User: A loop methionine sits in the site this nanobody is modelled against, on an archaeal BFD-like [2Fe-2S]-binding domain-containing protein.

Target: MTSTVKVNMRVCDKKCRITATHKENGDLIEIVSDCSKLQKMGEDLKEVSSDDIMDVYHSRIMSPEVRGNVCFECLAVPAVFNAAWLEEGMISKNLARKSGSNSVEFDEL

Starting nanobody: EVQLVESGGRLVRTGGSLRLSCAASGFTSDIYITGWFRQAPGKEREVVAAITVINGLTWHADSVKGRFTISRDNAKNTVYLQMNSLKPEDTAVYYCAAGRSGNIFDSSVDYWGQGTQVTVSS

Predicted structure:
Amino acid sequence: MTSTVKVNMRVCDKKCRITATHKENGDLIEIVSDCSKLQKMGEDLKEVSSDDIMDVYHSRIMSPEVRGNVCFECLAVPAVFNAAWLEEGMISKNLARKSGSNSVEFDEL
Amino acid sequence: EVQLVESGGRLVRTGGSLRLSCAASGFTSDIYITGWFRQAPGKEREVVAAITVINGLTWHADSVKGRFTISRDNAKNTVYLQMNSLKPEDTAVYYCAAGRSGNIFDSSVDYWGQGTQVTVSS
Repeated sequence: MTSTVKVNMRVCDKKCRITATHKENGDLIEIVSDCSKLQKMGEDLKEVSSDDIMDVYHSRIMSPEVRGNVCFECLAVPAVFNAAWLEEGMISKNLARKSGSNSVEFDEL
Repeated sequence: EVQLVESGGRLVRTGGSLRLSCAASGFTSDIYITGWFRQAPGKEREVVAAITVINGLTWHADSVKGRFTISRDNAKNTVYLQMNSLKPEDTAVYYCAAGRSGNIFDSSVDYWGQGTQVTVSS
């Protein structure tokens, strides 16, 4: 069983697909992107543990070693959490289906 | 409409073992994570362990890793906390908790049990 999320960063015109697959001690992570920074992150983040997805203060997902040069505003980093949470049922699949997406929208410019 | 009932708390000696149970009843279809919190006298309530309903992924606080094990019996809608190598600092009221999102660690719990007292004597 797998769960997939998509990220569309319109400002930099980059896209990312993140797939989480349940395994005994966490999730396998696949990051596919036309962004070279996210490709590099994907090479360094092949799996996450329960600590990585449930303990945000000690998560390797948030670490400089994994994030490298990924832009601070990039939605792909929080999307890793969304993919893993969806796969583990920490986000209801029915609610995710109904909602469609989460977003950050530029407003009142 | 969701009820959580803990059982199994009692007095045990240092080094002893104890298993807590939490039975869930009512409309549990929206529960995606369950867990155990504890509150020692004069301290804040803290999360001890959690388990996801769908895949059974577990998490344990550093203070209890290797000593406590959370588990789930899907057929009975029951969550357990196996507590081994008990220490006096484990003395607390233990609460079963359940959430409609995986944010039980950092946010409000949706449902609480009434608690069960665990006392570890020296």

How do they meet?

Advisor: Every structure and outcome here is predicted, with no binding measurements involved. The binder's CDR2 makes most of the contacts, helped by CDR1, CDR3 and a framework lysine. Numbering is sequential along each chain, and "the template" means the best design so far.

User: Take the W59F/G102A/N103L mutant: does binding drop?

Advisor: Yes, it is predicted to drop. Binder Phe59 still meets target Met54 but lacks tryptophan's hydrogen bond to target Asp51. Binder Ala102 loses a backbone hydrogen bond to target Met90, and binder Leu103 leaves target Trp85. The blame cannot be pinned on one substitution.

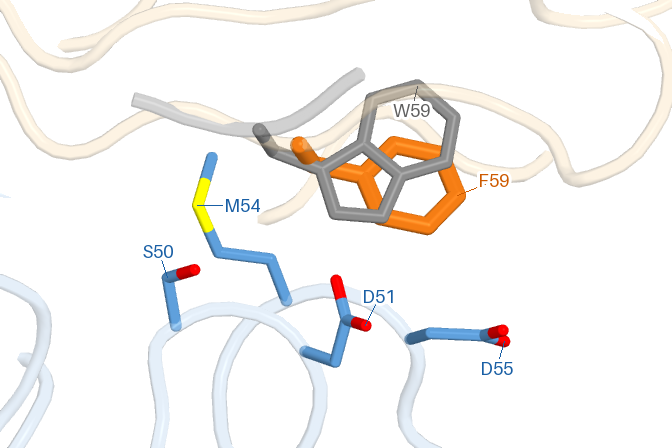
W59F beside target Ser50, Asp51, Met54 and Asp55, with the old side chain gray, the new one orange and target residues blue. In every panel, a dashed line is a polar contact in that particular model; the discussion ignores those that don't recur across predictions.

User: How would binding shift with N103S?

Advisor: It is expected to weaken. Binder Asn103 rests against target Trp85, whereas serine only grazes target Met90, probably being too short to keep that packing.

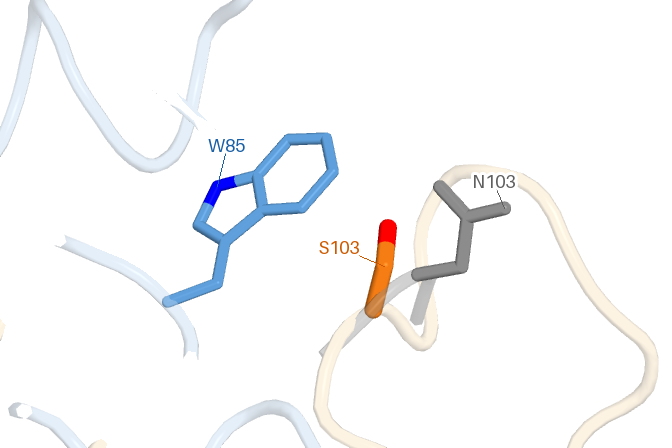
N103S with target Trp85.

User: Is F105K stronger or weaker than the template?

Advisor: Weaker, as modelled. Binder Phe105 skims target Met54, while lysine lies against target Tyr57, and binder Thr52 gains contact with target Met54. These contacts don't explain the decline.

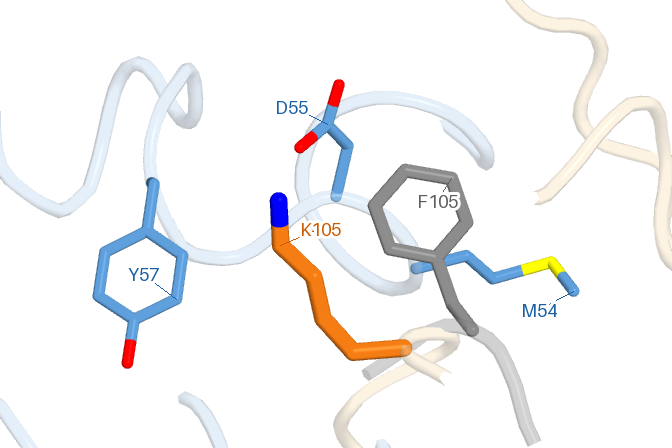
F105K with target Met54, Asp55 and Tyr57.

User: Does binding drop with T58F?

Advisor: No, predicted binding climbs, and this becomes the template. Binder position 58 keeps its backbone hydrogen bond to target Ser50 and adds another to target Asn25. Phenylalanine also packs against that asparagine, plausibly securing this edge of CDR2.

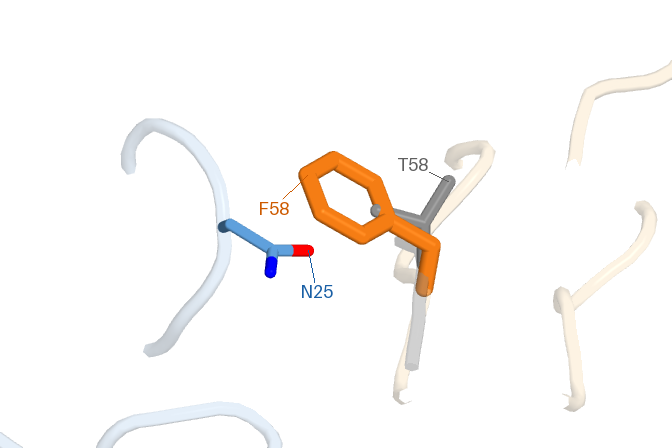
T58F with target Asn25.

User: What would I54Q do to binding?

Advisor: The prediction is little change, so the template stays. Binder Ile54 touches target Gly89. Glutamine keeps that, reaches target Glu88 and hydrogen-bonds to the backbone of target Glu87. The cost of taking its amide out of water may cancel the gain.

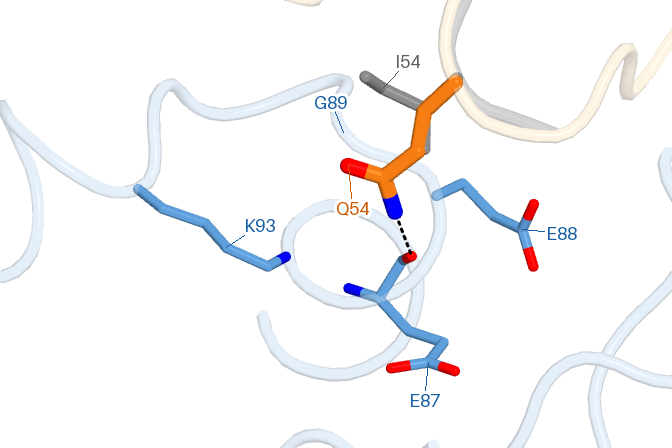
I54Q with target Glu87, Glu88, Gly89 and Lys93.

User: Is the G56S mutant stronger or weaker?

Advisor: Neither: it is computed to be about on par, and is not kept. Glycine and serine alike only brush target Asn25.

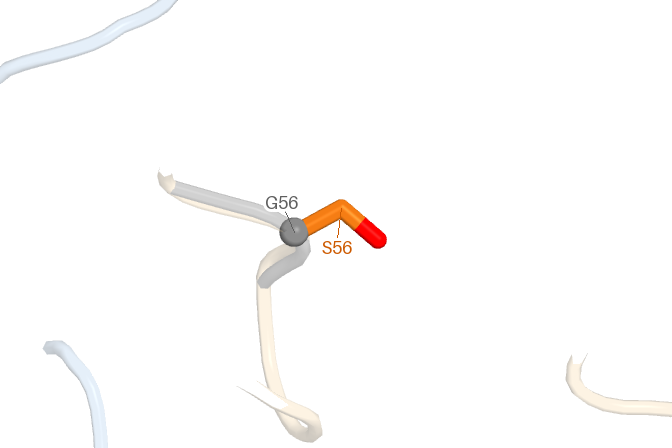
G56S, with no target residue near enough to draw.

User: Judge N55G: does binding drop?

Advisor: Yes, predicted binding drops sharply. Binder Asn55 nestles against target His22 and Glu88, hydrogen-bonding to that glutamate and the backbone of target Glu87. Glycine retains only a faint touch on the histidine, suggesting that the lost side chain is an anchor.

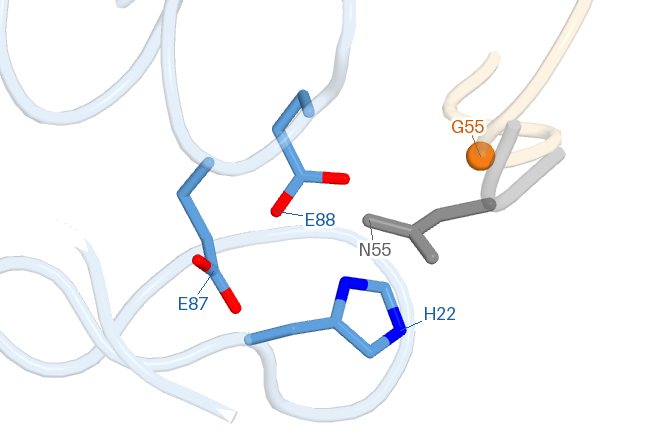
N55G with target His22, Glu87 and Glu88.

User: How would binding shift with N55D?

Advisor: It is expected to weaken greatly. Aspartate has asparagine's shape but cannot donate its hydrogen bonds, and its negative charge probably repels target Glu88. Binder Leu57 also loses contact with that glutamate, and binder Gly102 loses its backbone bond to target Met90.

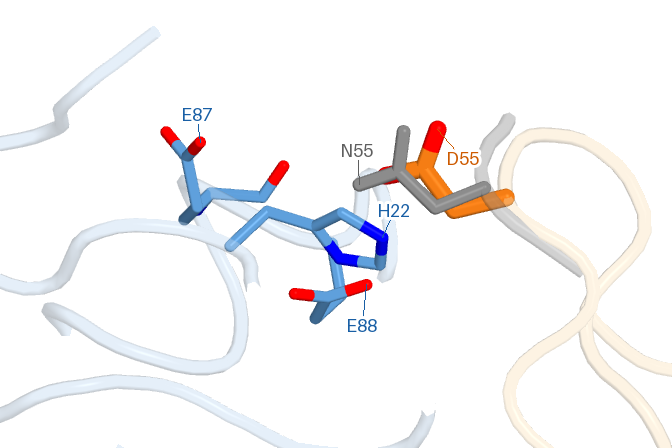
N55D with target His22, Glu87 and Glu88.

User: Is Y32L/F58T/F105R stronger or weaker than the template?

Advisor: Weaker, by prediction. Binder position 32 trades target Gly89 and Ser92 for Met90 and Ile91. Binder Thr58 gives up target Asn25, and binder Arg105 grazes target Tyr57 in place of packing against target Met54. Binder Trp59 also loses its hydrogen bond to target Asp51. This mutant alone cannot separate the three effects.

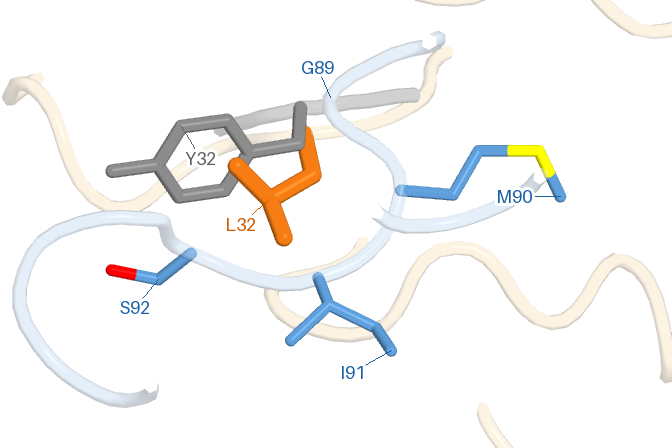
Y32L with target Gly89, Met90, Ile91 and Ser92.

User: Does binding drop with L57W?

Advisor: Yes, modelled binding falls steeply. Binder Leu57 fits among target Asn25, Ser50, Ile53, Met54 and Glu88. With tryptophan, the binder cannot be placed reliably, perhaps because the ring is too bulky for that pocket.

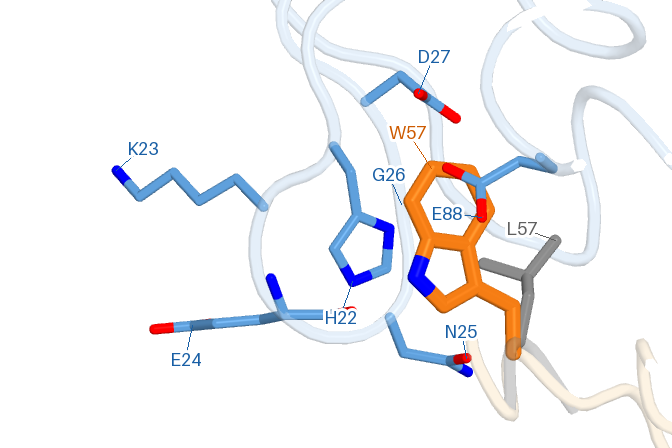
L57W laid onto the template's pose, with target residues including His22, Asn25, Gly26 and Glu88.

User: What if the binder takes on S101G?

Advisor: Predicted binding hardly shifts, and serine stays. Either residue makes only glancing contact with target Met90, and a new contact between binder Leu57 and target Gly26 brings no evident benefit.

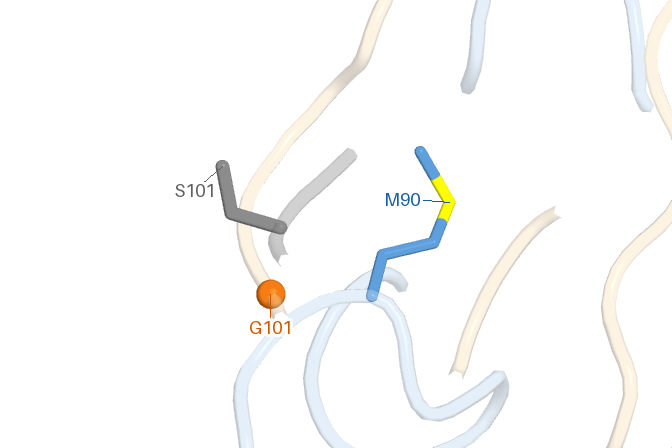
S101G with target Met90.

User: Is F105W a stronger or weaker binder?

Advisor: Neither, as computed, so phenylalanine stays. Binder Phe105 leans on target Met54 in this template, while tryptophan leans on target Tyr57, apparently an even exchange of nonpolar contacts.

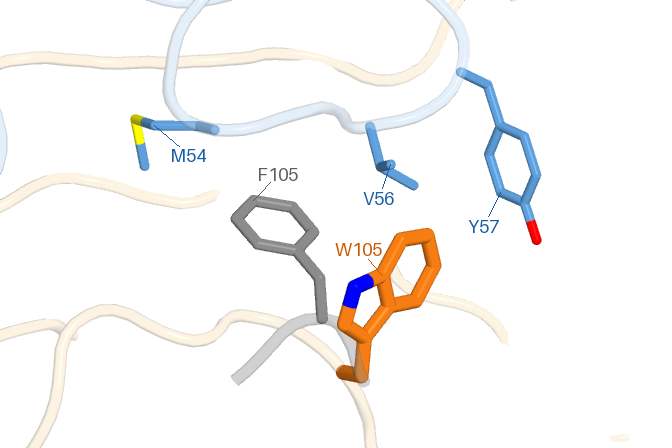
F105W with target Met54, Val56 and Tyr57.

User: Consider I54K: does binding drop?

Advisor: No, it is predicted to hold steady, leaving the template unchanged. Like glutamine, lysine keeps target Gly89, adds target Glu88 and bonds to the backbone of target Glu87, again without a clear advantage.

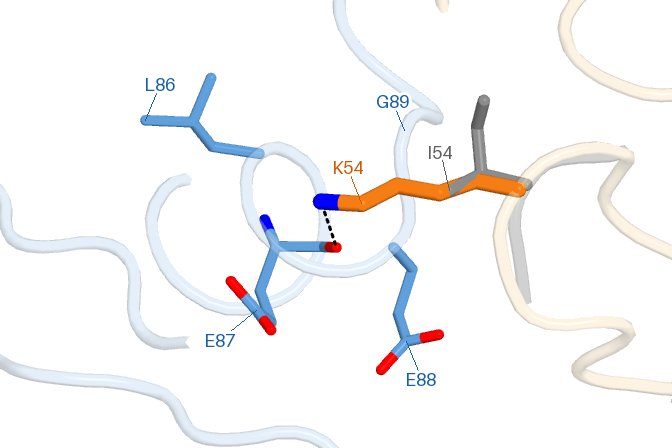
I54K with target Leu86, Glu87, Glu88 and Gly89.

User: How would binding shift with Y32L alone?

Advisor: It is expected to strengthen, and the substitution joins the template. Binder Leu32 keeps tyrosine's contacts with target Gly89 and Ser92 and adds target Met90 and Ile91, nonpolar partners that likely suit leucine. Binder Ile104 now meets target Met54, while binder Phe105 moves to target Tyr57. The earlier decline with Y32L/F58T/F105R therefore probably involves one or both companion substitutions.

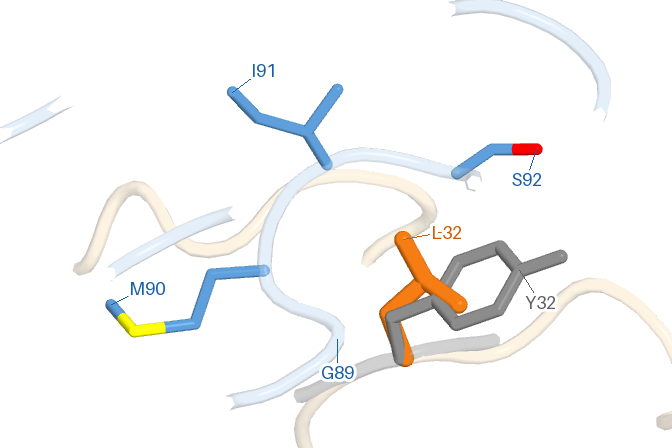
Y32L with target Gly89, Met90, Ile91 and Ser92.

User: Is I54D/N55T/N103S stronger or weaker than the template?

Advisor: Stronger, by prediction, and all three carry forward. Where binder Ile54 only skims the surface, aspartate rests on target Gly89 and forms a salt bridge with target Lys93. Binder Thr55 loses target His22 and Glu87 but still hydrogen-bonds to target Glu88. Binder Ser103 scarcely reaches target Trp85, and binder Phe105 gains target Val56. The salt bridge is a plausible contributor, but no mutant isolates it.

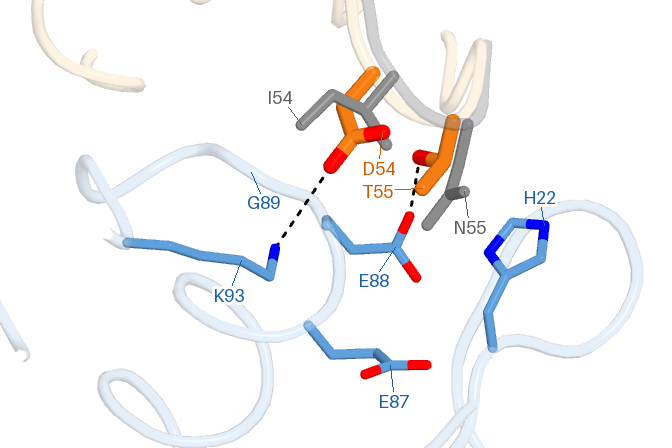
N55T and I54D with target His22, Glu87, Glu88, Gly89 and Lys93.

User: Judge I33R/D54E/F58N: does binding drop?

Advisor: Yes, computed binding drops. Binder Arg33 loses isoleucine's contact with target Met54, while binder Glu54 preserves the salt bridge. Binder Asn58 keeps both backbone bonds but swaps packing against target Asn25 for a hydrogen bond, and binder Leu32 loses target Met90. Reduced nonpolar contact may be responsible, though no substitution can be singled out.

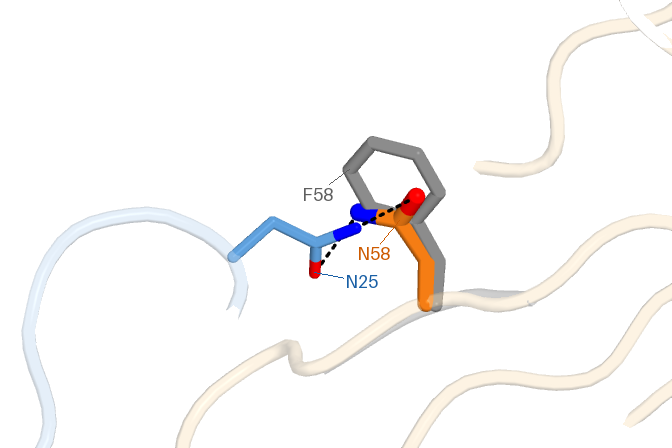
F58N with target Asn25.

User: Which design comes out best overall?

Advisor: The one carrying Y32L/I54D/N55T/T58F/N103S. It is predicted to bind far better than the start, with a confidently modelled interface.

Its sequence: EVQLVESGGRLVRTGGSLRLSCAASGFTSDILITGWFRQAPGKEREVVAAITVDTGLFWHADSVKGRFTISRDNAKNTVYLQMNSLKPEDTAVYYCAAGRSGSIFDSSVDYWGQGTQVTVSS

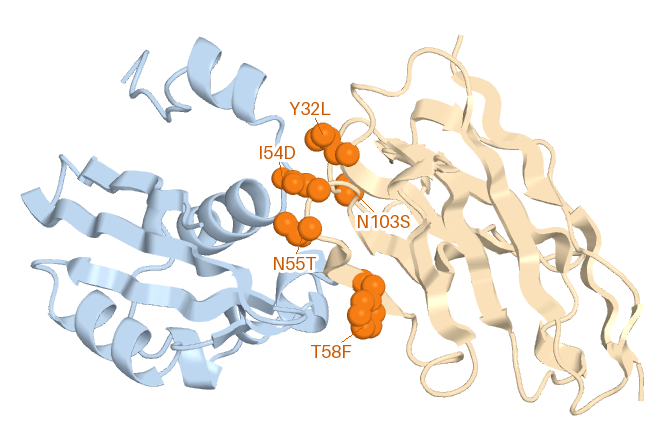
The final complex, with the target pale blue, the binder pale orange and side chains that differ from the start as orange spheres.

User: What does this target want from a binder?

Advisor: The predictions favor a CDR2 that combines snug packing with well-placed polar groups. Binder position 55 suits a small hydrogen-bond donor, asparagine or threonine, facing target Glu88. Binder Leu57 and Trp59 cover the target helix around Ser50 and Met54, while binder Phe58 lies against target Asn25. Salt bridges join binder Asp54 to target Lys93 and binder Lys65 to target Asp51.

In the other loops, they favor binder Leu32 against target Met90 and Ile91, and an aromatic residue at binder position 105. The best design also keeps binder Ile33 and Ile104 on target Met54, and binder Gly102 bonded to the backbone of target Met90.

They disfavor glycine or aspartate at binder position 55 and tryptophan at 57 most strongly, and also lysine at 105. N103S is unfavorable alone, so its presence in the best design is no evidence that it helps.